The chosen site on the NlpE-like protein from Tenacibaculum poses a problem of mixed chemistry. Its strands and loops present aromatic and aliphatic side chains among amides and charges, so a binder must cover nonpolar surface without leaving buried polar groups unpaired. The binder here is a nanobody, numbered sequentially like the target. Every structure and outcome below is computed, and none is measured.

Target sequence: MRKITLVLFLFTTVFSSIAQNREGSLFYSTVEKTDSIYKANVDIYEVGKIEYIQIQLVDENKNELASEMAQLINREGKYFLSFKNTEKPVYPENIELTLKNEYNEINYPQINIKLYDASLRILDYSQTVFY

Starting nanobody, the initial lead: EVQLVESGGGLVQAGGSLRLSCAASGFTLSNYPVTWYRQAPGKEREWVAAIPTEMAPTYADSVKGRFTISRDNSKNTVYLQMNSLKPEDTAVYYCNVIDPSSAYPNVEYWGQGTQVTVSS

Predicted complex (target, then binder):
Amino acid sequence: MRKITLVLFLFTTVFSSIAQNREGSLFYSTVEKTDSIYKANVDIYEVGKIEYIQIQLVDENKNELASEMAQLINREGKYFLSFKNTEKPVYPENIELTLKNEYNEINYPQINIKLYDASLRILDYSQTVFY
Amino acid sequence: EVQLVESGGGLVQAGGSLRLSCAASGFTLSNYPVTWYRQAPGKEREWVAAIPTEMAPTYADSVKGRFTISRDNSKNTVYLQMNSLKPEDTAVYYCNVIDPSSAYPNVEYWGQGTQVTVSS
């Protein structure tokens, strides 16, 4: 069975994305897993009070395995994503975030994307599980 | 056991300074965002300042330029340096620790608060 599943059609990235399901969702995201690398594309509809974006990898027991948090900075209508003292210009509708898994194969890895205001209160979030 | 203890409050004249401390025991504070709130009598609790783990602090507009939040990881403590104090800063000050490693909702811990009184 597994040997047959090594056919070239099994190169596909397992892909799952979940829009926030509460009224007035602030963003849409897609997350792709390729081997040990998770890439998210985030489309923020309205920046409003959003100050921070977190991408987080958890295992099936909800233990955090990796996380990155970046600051979304607005300078007179131009946006920058600040991470570890490095800034990049960004468009809020096309923010790319990447996590690399340093652990061995994990069951049902889950990517959380969380948006925070300046007081570090969560404004919105999404969860994507890879089966 | 997890505990947060605020200290450093007191009575000070307008224009004076105080430094508040939020000391943690039972966990490593440098791993978590820390936030200061304050509550004056008869008012709702309001946000003052926040310090994420690896990013610049943020401040409420009413305290920008006067207050500075900082960490001392060797003492497992977060500070709020308050300068140019005004009578309007009179409140009980609370520190709050947020654990963003939880999926949702975030787990939070609160201290018991320290009183700051600014006389005119």

The first mutant, Pro33→Ala, alters a CDR1 residue resting against target Leu120. It is predicted to strengthen binding and becomes the current lead. Alanine only grazes that leucine, while binder Asn96 gains a hydrogen bond to target Arg121, so removing the ring may let neighbouring residues settle differently.

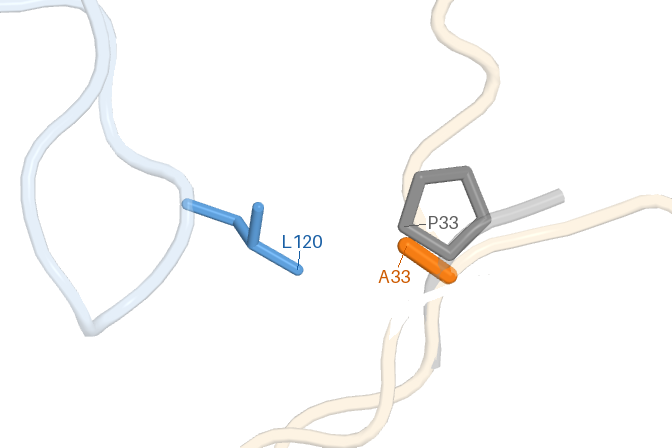
Pro33→Ala beside target Leu120, with the old side chain gray, the new one orange and the target blue. The close-ups each come from a single predicted structure, whose polar contacts are dashed; a bond that most other predictions lack is treated as absent in the text.

Pro105→Asp changes a CDR3 residue with no persistent target contact. Predicted binding is essentially unchanged, and the lead stands. Aspartate also finds no partner, although nearby contacts shift: binder Tyr104 leaves target Ile122 and Tyr125 for Lys62.

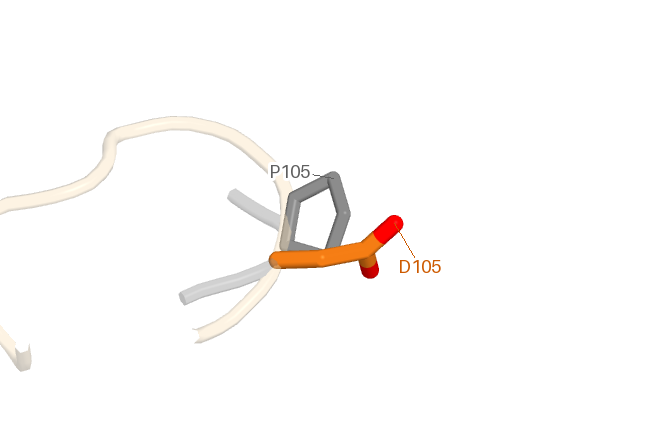
Pro105→Asp, with no target residue near enough to draw.

The next mutant combines Met55→Val, Pro100→Leu and Tyr104→Pro. Met55 touches target Tyr52 and Met69, the Pro100 backbone hydrogen-bonds to target Gln54, Gln56 and Lys114, and Tyr104 meets target Ile122 and Tyr125. Together the replacements are predicted to strengthen binding, and all are kept. Leu100 retains the backbone bonds and reaches target Met69 and Tyr116, Val55 adds target Ala70, and Pro104 lies against target Asn112, Lys114 and Tyr125. Greater nonpolar burial may explain the gain, though no replacement can be credited alone.

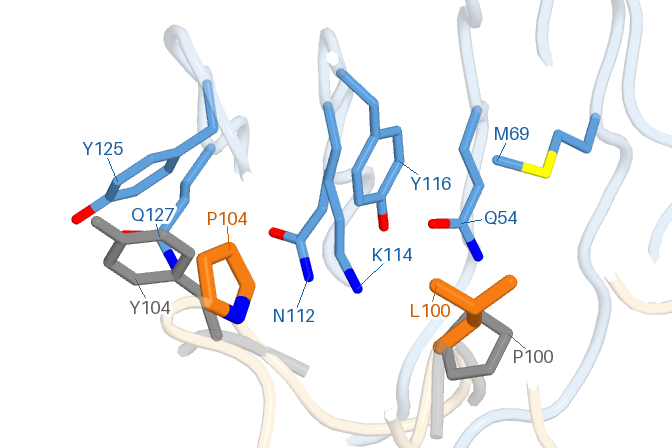
Pro100→Leu and Tyr104→Pro among target Met69, Lys114, Tyr116 and Tyr125.

Pro52→Trp, Leu100→Ser and Ser101→Lys alter that leucine, a CDR2 proline touching target Tyr52 and Leu120, and a serine beside target Glu64. This mutant is predicted to weaken binding greatly and is dropped. Lys101 forms a salt bridge with target Glu64, but Ser100 loses the leucine's packing, and Trp52 exchanges target Tyr52 for Met69 and Tyr116. The new charge pair apparently cannot offset the disturbed fit.

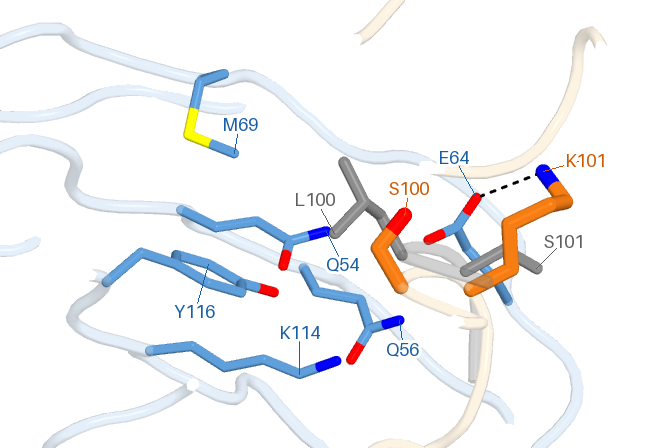
Leu100→Ser and Ser101→Lys near target Glu64, Met69 and Tyr116.

Pro52→Leu, Ser101→Gly and Pro104→Arg replace residues whose target partners include Tyr52, Glu64 and Tyr125, respectively. Binding is predicted to weaken, so the lead is retained. Leu52 adds target Met69, but Gly101 loses target Glu64, and Arg104 makes only glancing contacts. CDR3 may suffer from both reduced packing and greater flexibility.

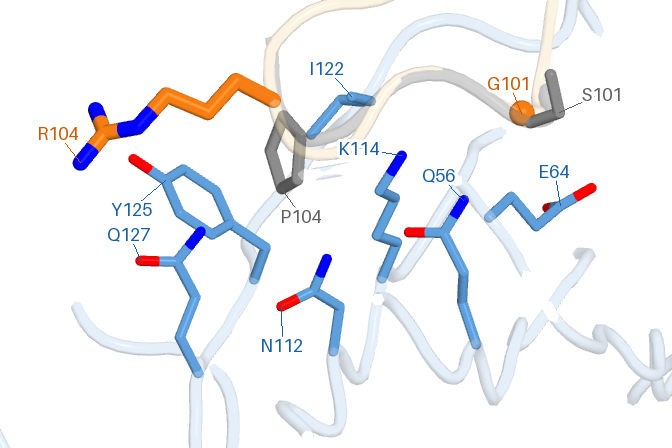
Pro104→Arg and Ser101→Gly with target Gln56, Glu64, Lys114 and Tyr125.

Thr58→Ser, Ser101→Thr and Ser102→Thr each remove or add a methyl group. Thr58 in CDR2 contacts target Glu51, Tyr52 and Ala118, while both serines bond through their backbones to target Gln56. Predicted to strengthen binding, this mutant becomes the current lead. Ser58 keeps a hydrogen bond to the backbone of target Ala118 and adds side-chain and backbone bonds to target Tyr52. The threonines gain no partners, which suggests, without proving, that the benefit lies in a better-placed Ser58.

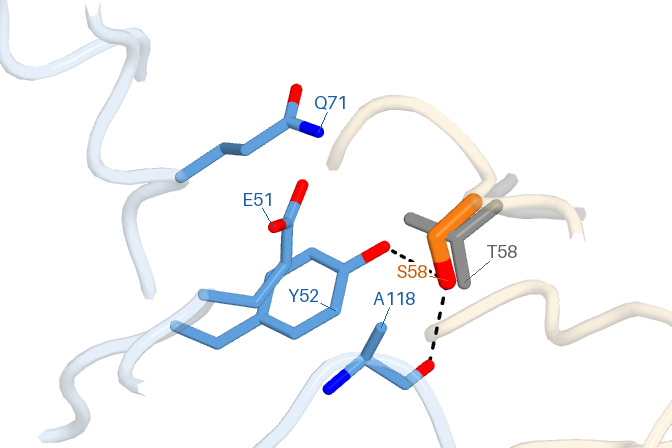
Thr58→Ser beside target Glu51, Tyr52 and Ala118.

Ala103→Gly, Pro105→Asp and Asn106→Asp all fall in CDR3, where Ala103 brushes target Lys114 and Gln127, Pro105 lacks a lasting partner, and Asn106 rests on target Ile122. Predicted binding stays about level, and none is adopted. Asp106 gains a salt bridge to target Lys114 and a hydrogen bond to target Tyr116; the cost of desolvating a carboxylate may cancel their value.

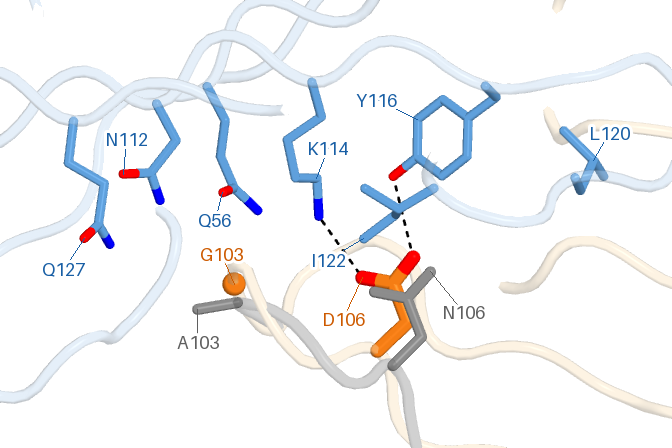
Asn106→Asp and Ala103→Gly near target Lys114, Tyr116 and Ile122.

Another mutant carries Ala50→Gly, Val55→Leu and Thr101→Asn. Ala50 touches target Ser119 and Leu120, Val55 meets target Tyr52, Met69 and Phe83, and Thr101 contacts target Gln56 and Glu64. A large weakening of binding is predicted, and the lead stands. Gly50 loses its contacts, Leu55 adds target Ala70, and Asn101 keeps the same partners. Binder Ala56 also loses its backbone bond to target Tyr52, suggesting that CDR2 sits less snugly.

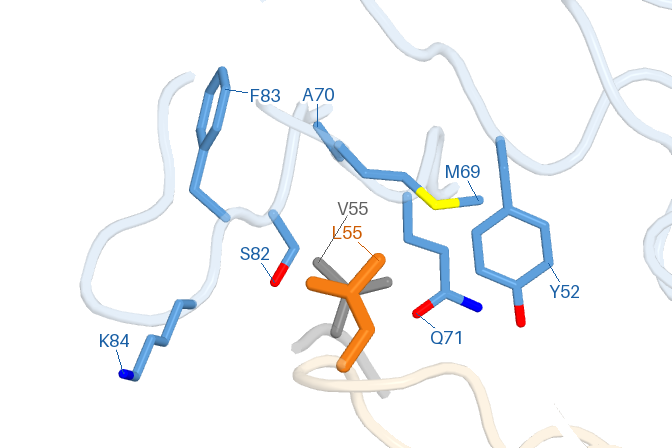
Val55→Leu among target Tyr52, Met69, Ala70 and Phe83.

Ser58→Ile, Leu100→Glu and Ala103→Glu replace the hydroxyl bonded to target Tyr52, the leucine on target Met69 and Tyr116, and the alanine near target Lys114. The set is predicted to weaken binding severely and is discarded. No reliable bound arrangement emerges, so new contacts are unknown. Crowding at binder position 58 and charge against nonpolar surface are possible causes.

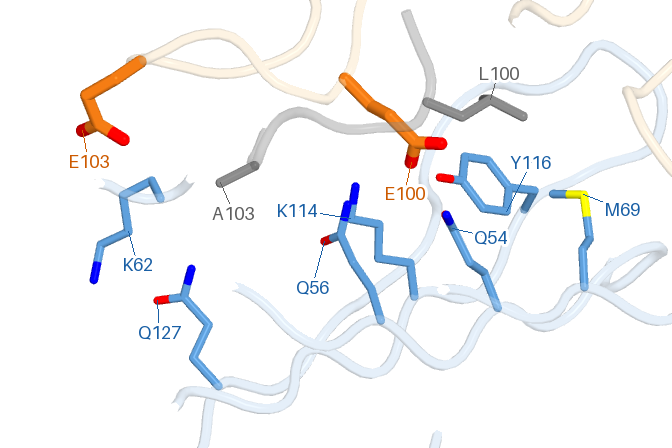
Leu100→Glu and Ala103→Glu overlaid on the lead's pose, near target Met69, Lys114 and Tyr116.

Val55→Asn alone puts an amide where valine touches target Tyr52, Met69 and Phe83. It is predicted to weaken binding and is not kept. Asparagine hydrogen-bonds to the backbone of target Met69 but loses Phe83, and is probably a poorer match for these largely nonpolar surroundings.

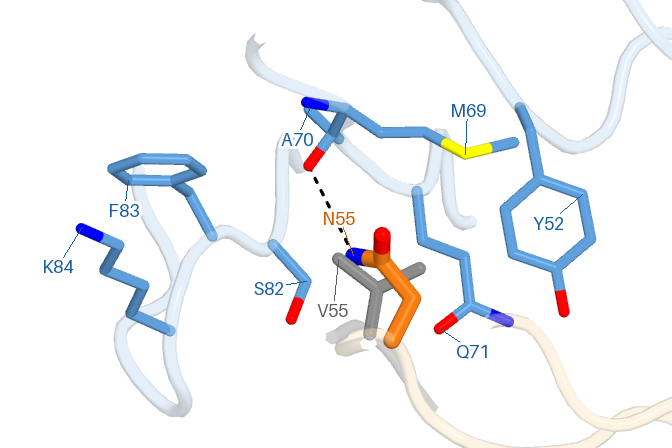
Val55→Asn beside target Tyr52, Met69 and Phe83.

Asn106→Asp, now by itself, changes the residue lying against target Ile122. Little change in binding is predicted, and asparagine stays. This time aspartate holds no stable contact, suggesting that its earlier salt bridge depends on the surrounding loop.

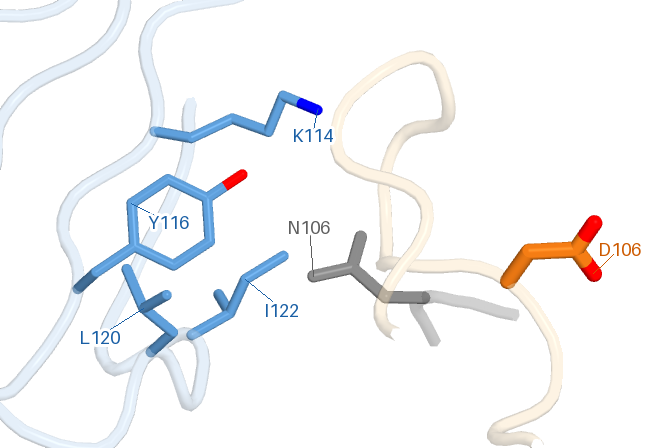
Asn106→Asp with target Lys114, Tyr116, Leu120 and Ile122.

Ala56→Met, Pro57→Ser and Ala103→Gly come next. The Ala56 backbone bonds to target Tyr52, Pro57 skims target Tyr52 and Gln71, and Ala103 lightly meets target Lys114 and Gln127. The combination is predicted to strengthen binding and becomes the current lead. Met56 spreads across target Tyr52, Met69, Ala70 and Gln71, the Ser57 backbone bonds to target Tyr52 and Gln71, and Gly103 remains marginal. Flexible methionine plausibly covers the patch while removing proline frees the backbone to pair, although the contributions are not separated.

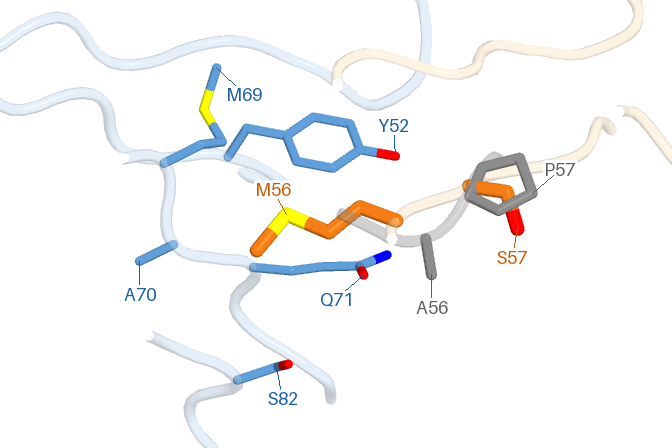
Ala56→Met and Pro57→Ser against target Tyr52, Met69, Ala70 and Gln71.

Thr35→His, Leu100→Tyr and Gly103→Ile enlarge residues that adjoin target Leu120, Tyr116 and Lys114, respectively. Binding is predicted to weaken sharply, leaving the lead in place. All three gain contacts, including a hydrogen bond from His35 to the backbone of target Ser119, but binder Tyr37 loses its bond to target Arg121 and Pro104 leaves target Ile122. The extra bulk may displace neighbouring interactions.

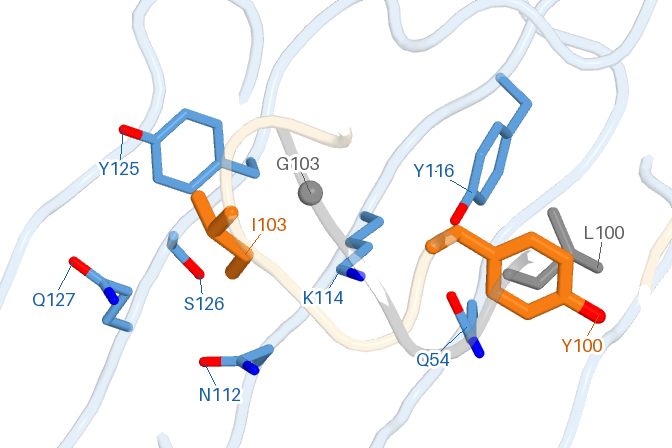
Leu100→Tyr and Gly103→Ile near target Gln54, Lys114, Tyr116 and Tyr125.

Ser58→Asp, Ile98→Pro and Asn106→Tyr alter the serine bonded to target Tyr52 and Ala118 and the CDR3 residues covering target Leu120 and Ile122. The mutant is predicted to weaken binding greatly and is set aside. It cannot be placed with confidence, so contacts offer no explanation. Aspartate might repel target Glu51, and proline might distort the base of CDR3.

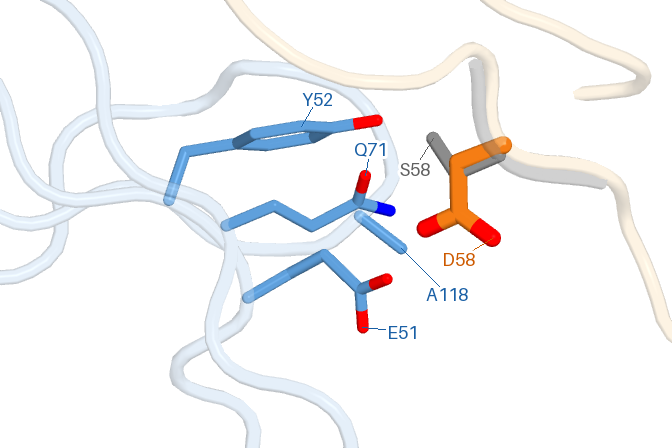
Ser58→Asp overlaid on the lead's pose, beside target Glu51, Tyr52 and Ala118.

Thr35→Phe, Val55→Ser and Ser57→Thr change the threonine on target Leu120, a valine that now only grazes target Asn85, and the serine bonded to target Tyr52 and Gln71. Much weaker binding is predicted, and the lead is unchanged. The bound geometry is again uncertain, though phenylalanine may be too large for the space beside target Leu120.

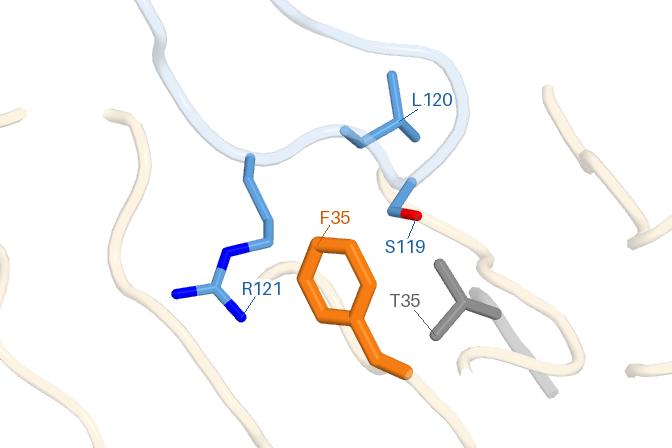
Thr35→Phe with target Ser119, Leu120 and Arg121.

The best design overall carries Pro33→Ala, Met55→Val, Ala56→Met, Pro57→Ser, Thr58→Ser, Pro100→Leu, Ser101→Thr, Ser102→Thr, Ala103→Gly and Tyr104→Pro. It is predicted to bind far more strongly than the starting nanobody, with a confidently modelled interface.

Final sequence: EVQLVESGGGLVQAGGSLRLSCAASGFTLSNYAVTWYRQAPGKEREWVAAIPTEVMSSYADSVKGRFTISRDNSKNTVYLQMNSLKPEDTAVYYCNVIDLTTGPPNVEYWGQGTQVTVSS

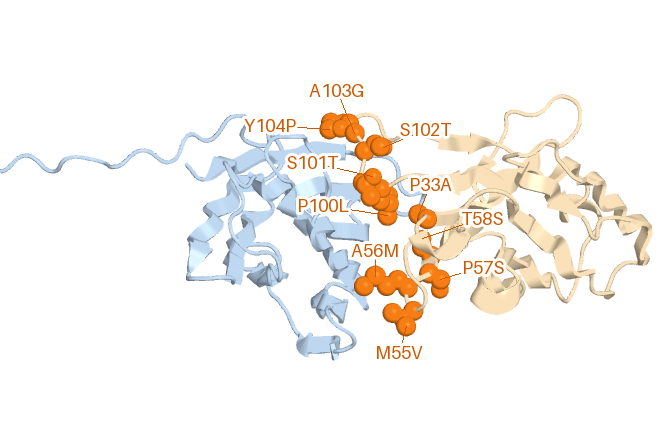
The final complex, with the target pale blue, the binder pale orange and side chains that differ from the start as orange spheres.

The predictions favor a binder that fits closely around the target loop from Ala118 to Ile122. Binder Thr35, Ala50, Pro52 and Ile98 surround target Leu120 with modestly sized, mostly nonpolar side chains, framework Trp47 covers target Ala118 and Ser119, and binder Tyr37, Asn96 and Glu108 give target Arg121 polar partners. Around target Tyr52 and Met69, the favored CDR2 combines a flexible hydrophobe at 56, an available backbone at 57 and a small hydroxyl side chain at 58. In CDR3, the backbone of residues 100 to 102 pairs with target Gln54, Gln56 and Lys114, while aliphatic Leu100 and Pro104 cover target Tyr116 and Tyr125.

The predictions disfavor asparagine at binder position 55. On the less direct evidence of combined replacements, they also argue against bulk at 35 and 52, glycine at 50, isoleucine or aspartate at 58, proline at 98, and polar or aromatic side chains at 100. Aspartate at 105 or 106 brings no predicted benefit, and added contacts appear useful only when the surrounding fit survives.